Interviewer: The target is the sulfurtransferase TusA from Thermaceae, possibly a single domain of it: MANVPTPDAVLEATEAAGYEGAICATLTPLIRRRLDDLASGQVLEIRTDDQSARLDVPSWCRLSGNPLVATLEEGPLIRFLIRKK

The starting binder is a nanobody: QVQLQESGGGLVQAGGSLRLSCAASGRTFSDFTVGWFRQAPGKEREFVATVLFSTGYEVYADFVKGRFTLSRDNAKNMVYLQMNSLKPEDTAVYYCGAGDPYFVSRNPKGYDYWGQGTQVTVSS

Co-folded model of the target and the binder:
Amino acid sequence: MANVPTPDAVLEATEAAGYEGAICATLTPLIRRRLDDLASGQVLEIRTDDQSARLDVPSWCRLSGNPLVATLEEGPLIRFLIRKK
Amino acid sequence: QVQLQESGGGLVQAGGSLRLSCAASGRTFSDFTVGWFRQAPGKEREFVATVLFSTGYEVYADFVKGRFTLSRDNAKNMVYLQMNSLKPEDTAVYYCGAGDPYFVSRNPKGYDYWGQGTQVTVSS
């Protein structure tokens, strides 16, 4: 089992939290903004139930240079852990 | 616009308890994530605890070790930090901060609004 780091911040982009944004249009700009609040090496966790994120978040991590260090799934919930470069 | 006001600080003996309160005016706490931070003289503001009220996700700093508990009273628009088993090391000014309702953070930069703080002093 891979070690899952403790996040320094969590963005809750789920229906339960009342999040209504479209994943592609709103999530990755928000991820960038929240990573800007972190120091290099710190971890942001993204929680989402939008299945399009399975492709969008890993692609953004590759393009932005912020490593995706874990992806965890629990039913419709997806948790991405991204390390700030 | 929201304004935050901390209260409940004071002088307490080691091992004692205090309950800090954070009151909001202008907007309800259901519109915000709330975090507690503290600052001792000569140090940077340090994360204590935060909660994402929409889902109940709570995060506590490691030094808390079960001694502090977050709660809220929606009717009074109040968030509380119950502090038990206080130690001299807990001496600081305690601040509440409010930020985006979808985002919790251990960093002060994640919060947009701050109160003026309440002093907690723990004597040995």

Where does it sit?

Designer: Along the target strand from Ala9 to Glu12, reaching nearby loops and the helix bearing Arg34 and Asp37. The binder's CDR3 loop pairs with that strand through backbone hydrogen bonds, while CDR2 rests on target Val10, Glu12 and Ala17. Numbering is sequential along each chain, not an antibody scheme. All structures and binding changes here are computed predictions, not measurements.

Interviewer: Each step alters the parent, the best binder so far. What comes of Asp100 to Gln with Asn107 to Trp?

Designer: Predicted binding is reduced. These CDR3 swaps remove a salt bridge to target Arg34 and a side chain that hydrogen-bonds to target Gln42. No reliable pose emerges, and either loss could be responsible.

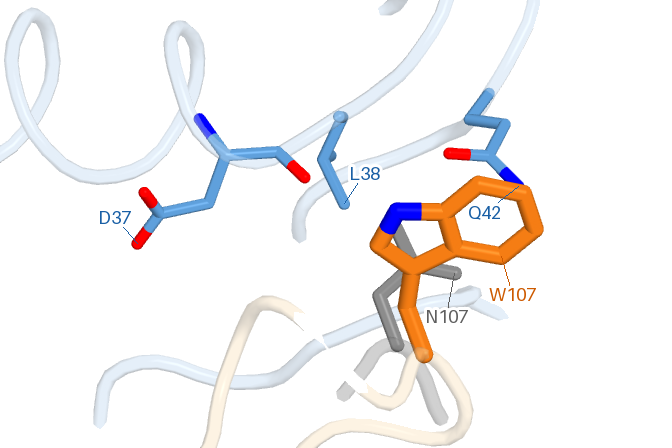
Asn107 to Trp, with the old side chain gray, the new one orange, and target Asp37, Leu38 and Gln42 blue. Each close-up shows one of several predicted models, with close polar atoms joined by dashes; only those that persist from model to model count as bonds in the text.

Interviewer: And Gly110 to Ala?

Designer: It underperforms in silico. This CDR3 glycine only grazes target Asp37, yet the variant cannot be placed confidently. Contacts don't explain that; the loop may need glycine's backbone freedom.

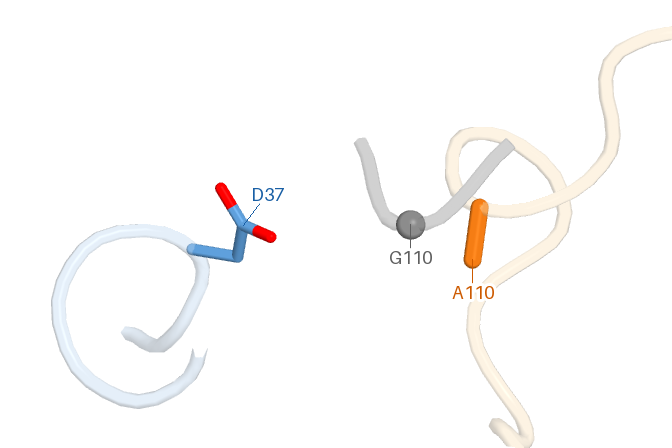
Gly110 to Ala beside target Asp37.

Interviewer: What about Ser54 to Arg, in CDR2?

Designer: Predicted binding is about the same, so the parent stays. Arginine keeps serine's contact with target Ala17 and adds a hydrogen bond to its backbone. Binder Val104's packing on target Val10 and binder Asn107's bond to target Gln42 disappear, perhaps cancelling the gain.

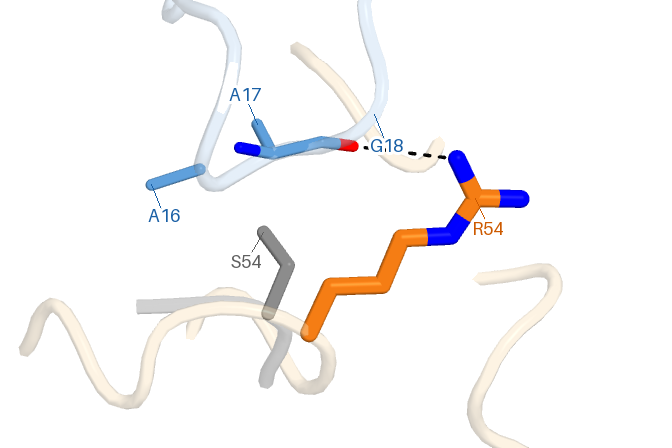
Ser54 to Arg near target Ala16, Ala17 and Gly18.

Interviewer: Phe103 to Tyr together with Val104 to Glu?

Designer: The pair underperforms in silico, with no dependable pose. In the parent's CDR3, Phe103 lies against target Ala9, Val10, Leu11 and Arg34, and Val104 against target Val10. A charge beside that nonpolar valine may be costly, but the swaps aren't separated.

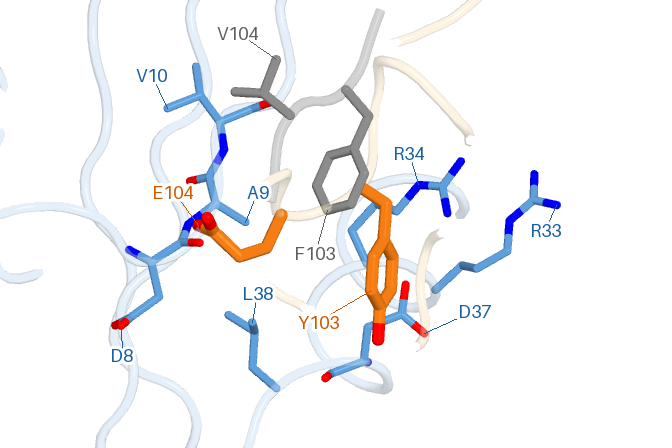
Phe103 to Tyr and Val104 to Glu, overlaid on the parent's pose, with target Ala9, Val10 and Arg34.

Interviewer: How does Val104 to Met fare?

Designer: It outperforms the parent in silico and replaces it. Methionine keeps the backbone hydrogen bond and packing with target Val10 and also reaches Ala9. That extra nonpolar contact may help, though binder Leu52 stops packing against target Glu12.

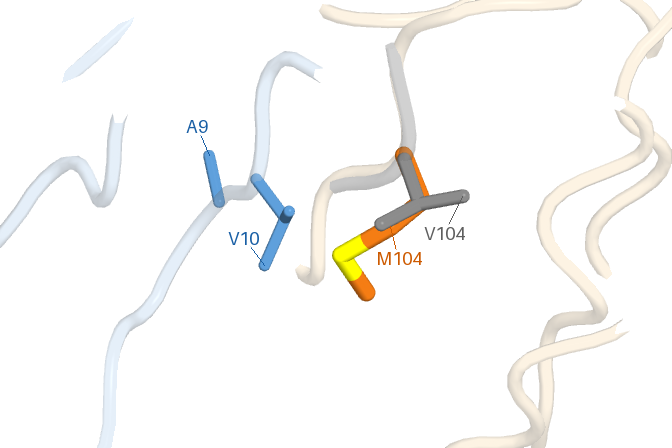
Val104 to Met beside target Ala9 and Val10.

Interviewer: Ser105 to Asp, one position along?

Designer: Predicted binding falls sharply. Serine sits at the edge of target Asp8, Ala9 and Leu38, and the variant has no trustworthy pose. Repulsion from target Asp8 is a plausible cause.

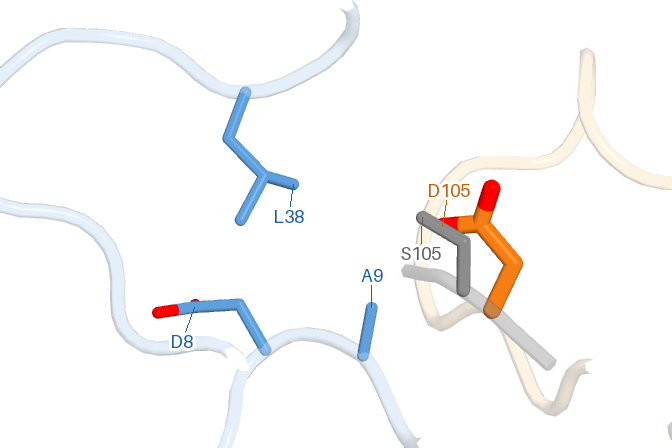
Ser105 to Asp near target Asp8, Ala9 and Leu38.

Interviewer: What of the binder's Val34 to Ile, with Met104 to Thr?

Designer: They roughly tie with the parent in silico and aren't kept. Binder position 34, in CDR1, makes no lasting target contact either way. Threonine retains the backbone bond to target Val10 but loses methionine's packing. New CDR2 contacts with target Val10, Glu12 and Ala17 may compensate.

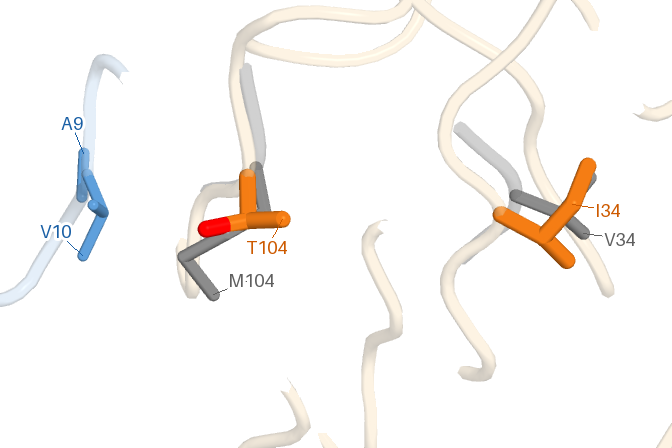
Met104 to Thr and Val34 to Ile, with target Ala9 and Val10.

Interviewer: Phe103 to Gln and Arg106 to Asn?

Designer: Predicted binding is greatly reduced, and the pose is uncertain. The ring covering the target strand is gone, as is the arginine that lies against target Asp8 and bonds to the backbone there and at Pro7. Both could matter.

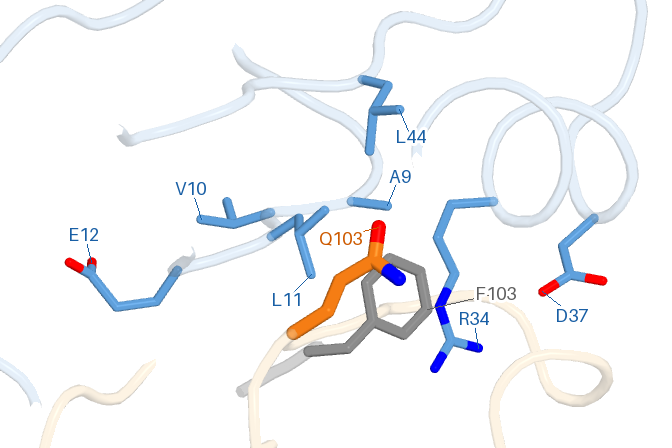
Phe103 to Gln, overlaid on the parent's pose, with target Ala9, Val10, Leu11 and Arg34.

Interviewer: Back in CDR2, Ser54 to Lys with Thr55 to Glu?

Designer: This step underperforms badly in silico, leaving no clear pose. Binder Ser54 only brushes target Glu12 and Ala17, while Thr55 rests on that glutamate. Another acid there may be repelled, though the lysine could contribute.

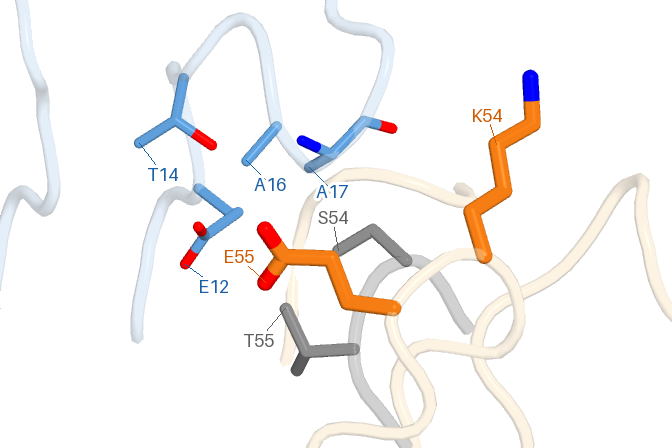
Thr55 to Glu and Ser54 to Lys near target Glu12, Thr14 and Ala17.

Interviewer: Ser54 to Asp with Phe103 to Asn?

Designer: Again predicted binding is much reduced, without a reliable pose. Small, polar asparagine probably cannot replace the ring against target Leu11 and Arg34, and aspartate brings a negative charge near target Glu12.

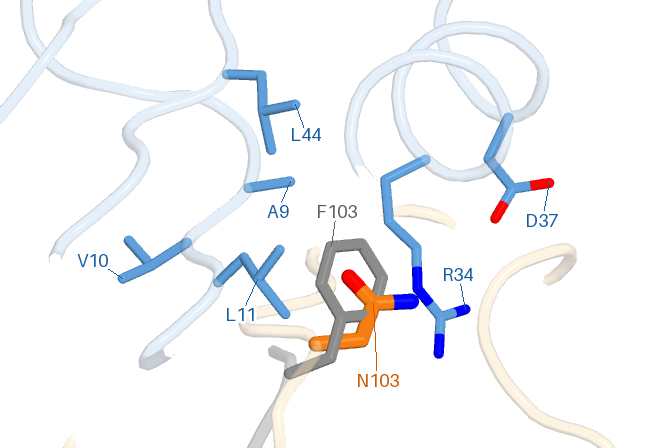
Phe103 to Asn, overlaid on the parent's pose, with target Ala9, Val10, Leu11 and Arg34.

Interviewer: What happens with Tyr102 to Trp and Asn107 to Tyr, both in CDR3?

Designer: They underperform in silico. Tryptophan keeps the backbone pairing with target Glu12 and gains Leu11, but loses tyrosine's hydrogen bond to the target's Gly18 backbone. Binder Tyr107 trades a bond to the target's Asp37 backbone for bonds to Asp8 and Gln42. The new contacts apparently don't repay what is lost.

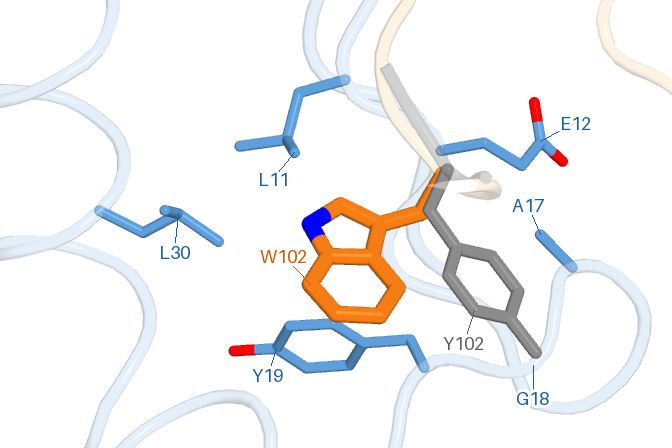
Tyr102 to Trp among target Leu11, Glu12, Gly18 and Tyr19.

Interviewer: Ser54 to Thr with Phe103 to Asn?

Designer: Predicted binding drops steeply, and the binder has no settled placement. Threonine is a mild change at a marginal contact, so suspicion falls on losing the ring that covers target Ala9 through Leu11.

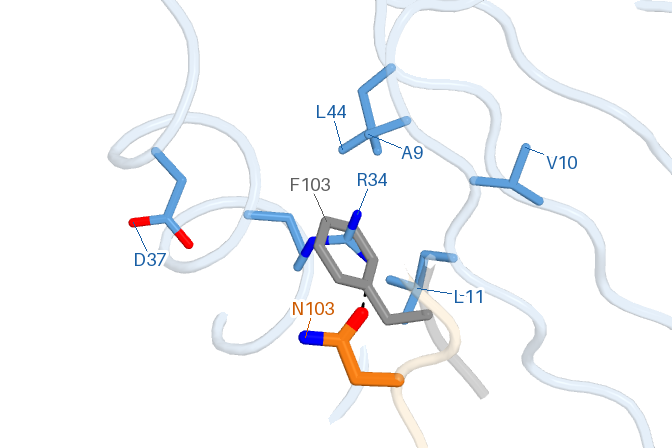
Phe103 to Asn near target Ala9, Val10, Leu11 and Arg34.

Interviewer: Tyr57 to Leu with Met104 to Ala?

Designer: Predicted binding is improved, and both swaps pass into the parent. In CDR2, leucine packs against target Val10, which tyrosine only skims. Alanine gives up methionine's packing but keeps the backbone bond to that valine. Leucine may take over the nonpolar contact, though neither swap can be credited alone.

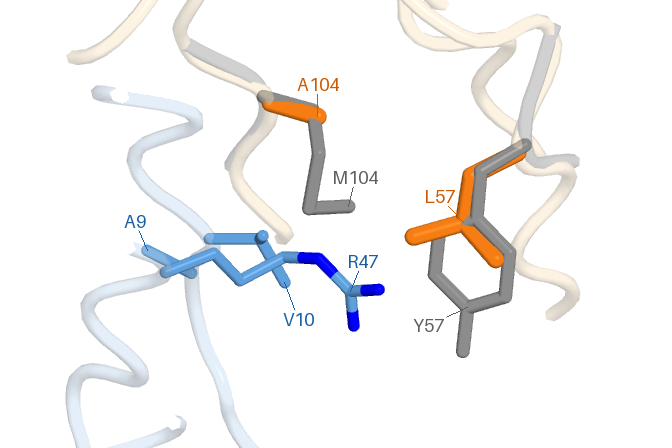
Met104 to Ala and Tyr57 to Leu, with target Ala9, Val10 and Arg47.

Interviewer: And Phe103 to Ile by itself?

Designer: It underperforms by a wide margin in silico, with no convincing pose. Isoleucine is hydrophobic too, so the patch formed by target Ala9, Val10, Leu11 and Arg34 seems to need a ring's flat shape and reach.

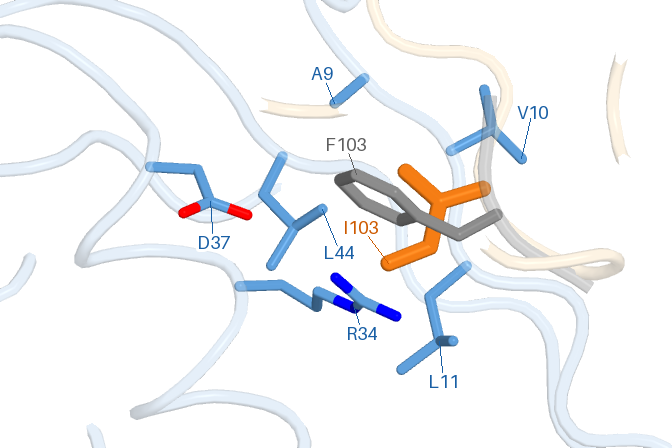
Phe103 to Ile, overlaid on the parent's pose, with target Ala9, Val10, Leu11 and Arg34.

Interviewer: Thr55 to Lys plus Asn107 to Gln?

Designer: Predicted binding is reduced. Lysine keeps threonine's contact with target Glu12 and adds Ala17. Glutamine, however, loses asparagine's hydrogen bond to the target's Asp37 backbone and hardly meets the surface. Its extra length may misplace the amide.

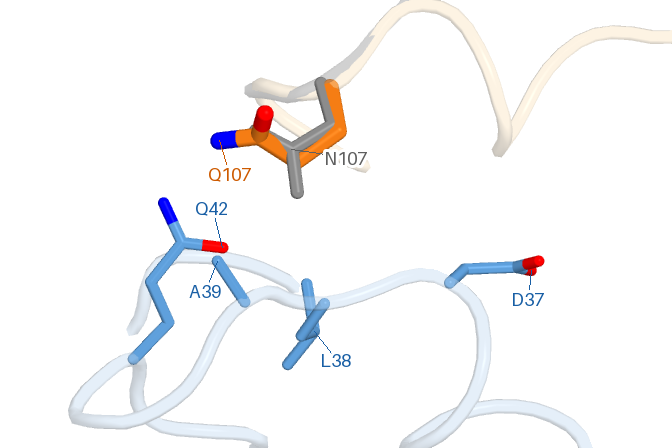
Asn107 to Gln near target Asp37, Leu38 and Gln42.

Interviewer: How about Tyr102 to Ile?

Designer: That swap underperforms in silico. Backbone pairing with target Glu12 survives, and isoleucine meets Leu11 and Ala17. But the packing on target Gly18 and Tyr19 and the bond to Gly18 are lost, suggesting that tyrosine's ring and hydroxyl suit this loop.

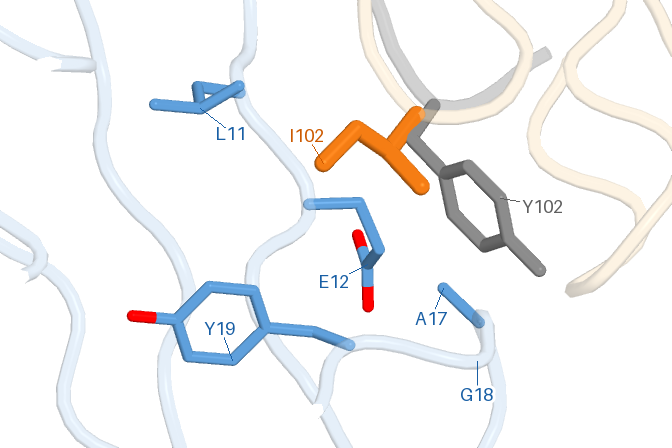
Tyr102 to Ile among target Leu11, Ala17, Gly18 and Tyr19.

Interviewer: Tyr102 to Lys with Lys109 to Tyr?

Designer: Predicted binding is severely reduced, and no firm pose remains. Binder Lys109, in CDR3, only grazes target Asp37, so losing tyrosine's hold on target Gly18 and Tyr19 is the likelier cause. Removing a positive charge near that aspartate could add to it.

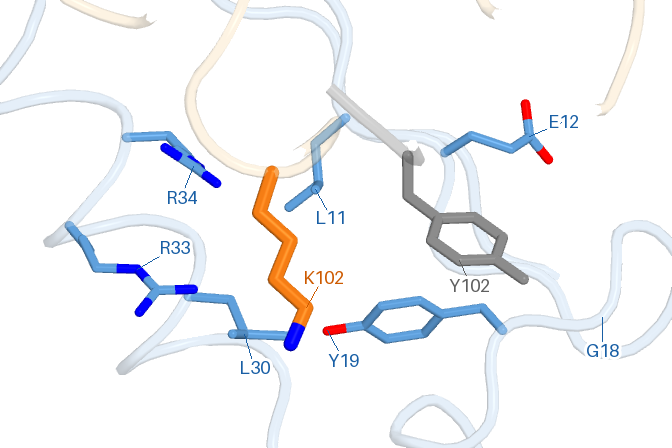
Tyr102 to Lys, overlaid on the parent's pose, with target Glu12, Gly18, Tyr19 and Arg34.

Interviewer: Ser54 to Glu with Ala104 to Val?

Designer: The variant heavily underperforms in silico and cannot be placed reliably. Valine makes the same backbone bond to target Val10 in the starting design as alanine does in the parent. That points toward the new glutamate, perhaps repelled by target Glu12.

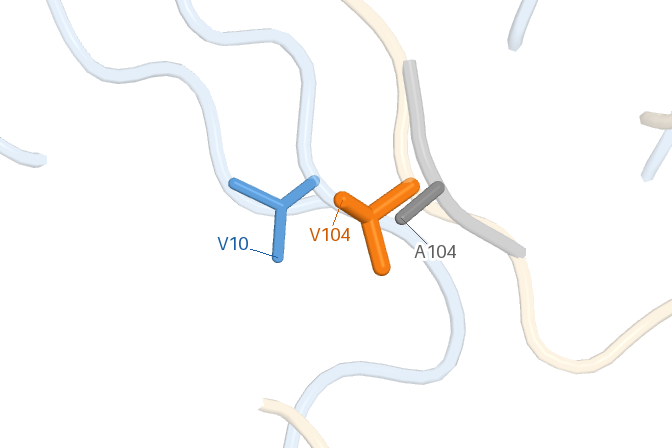
Ala104 to Val beside target Val10.

Interviewer: Ser54 to Val with Phe103 to Tyr?

Designer: Predicted binding is greatly improved, and both are kept. Valine packs against target Glu12 and Ala17, which serine only brushes. Tyrosine preserves the ring's contacts with target Ala9, Val10, Leu11 and Arg34, while binder Leu57 loses its packing on Val10. A snugger position 54 may explain the gain, but the swaps aren't separated. Tyrosine's fit here also suggests that Glu104 is the liability in their earlier pairing.

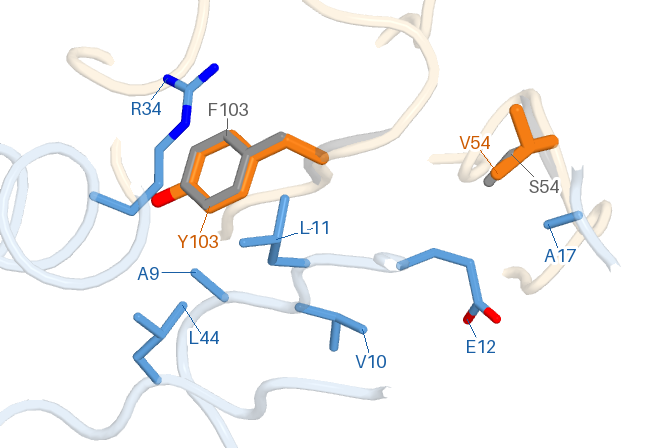
Phe103 to Tyr and Ser54 to Val, with target Val10, Leu11, Glu12, Ala17 and Arg34.

Interviewer: Which design is best overall?

Designer: That one, carrying Val54, Leu57, Tyr103 and Ala104. It far outperforms the start in silico, and its predicted interface is confident. Its sequence is: QVQLQESGGGLVQAGGSLRLSCAASGRTFSDFTVGWFRQAPGKEREFVATVLFVTGLEVYADFVKGRFTLSRDNAKNMVYLQMNSLKPEDTAVYYCGAGDPYYASRNPKGYDYWGQGTQVTVSS

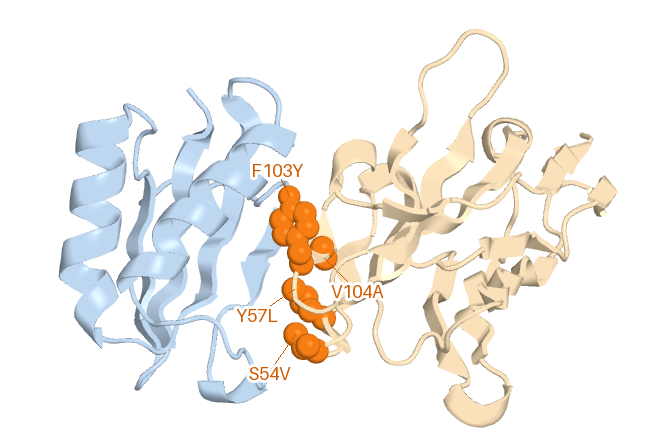
The whole final complex, with the target pale blue, the binder pale orange, and side chains that differ from the start as orange spheres.

Interviewer: So what does this target want from a binder?

Designer: The predictions favor a CDR3 whose backbone at 102, 104 and 106 pairs with target Glu12, Val10 and Asp8. They favor tyrosine at binder 102, reaching target Gly18 and Tyr19, and phenylalanine or tyrosine at 103, covering the strand and target Arg34. Binder 104 accepts several uncharged side chains. In CDR2, nonpolar valine at 54 and leucine at 57 do well, each as part of a pair.

They also favor keeping binder Gly110 and, on less direct evidence, Asp100 for its salt bridge and Arg106 and Asn107 for their hydrogen bonds. Avoid removing either aromatic ring, and be wary of acids at binder 54, 55, 104 and 105, along a target stretch flanked by Asp8 and Glu12. Every variant with one underperforms in silico, though only at 105 is that swap seen alone.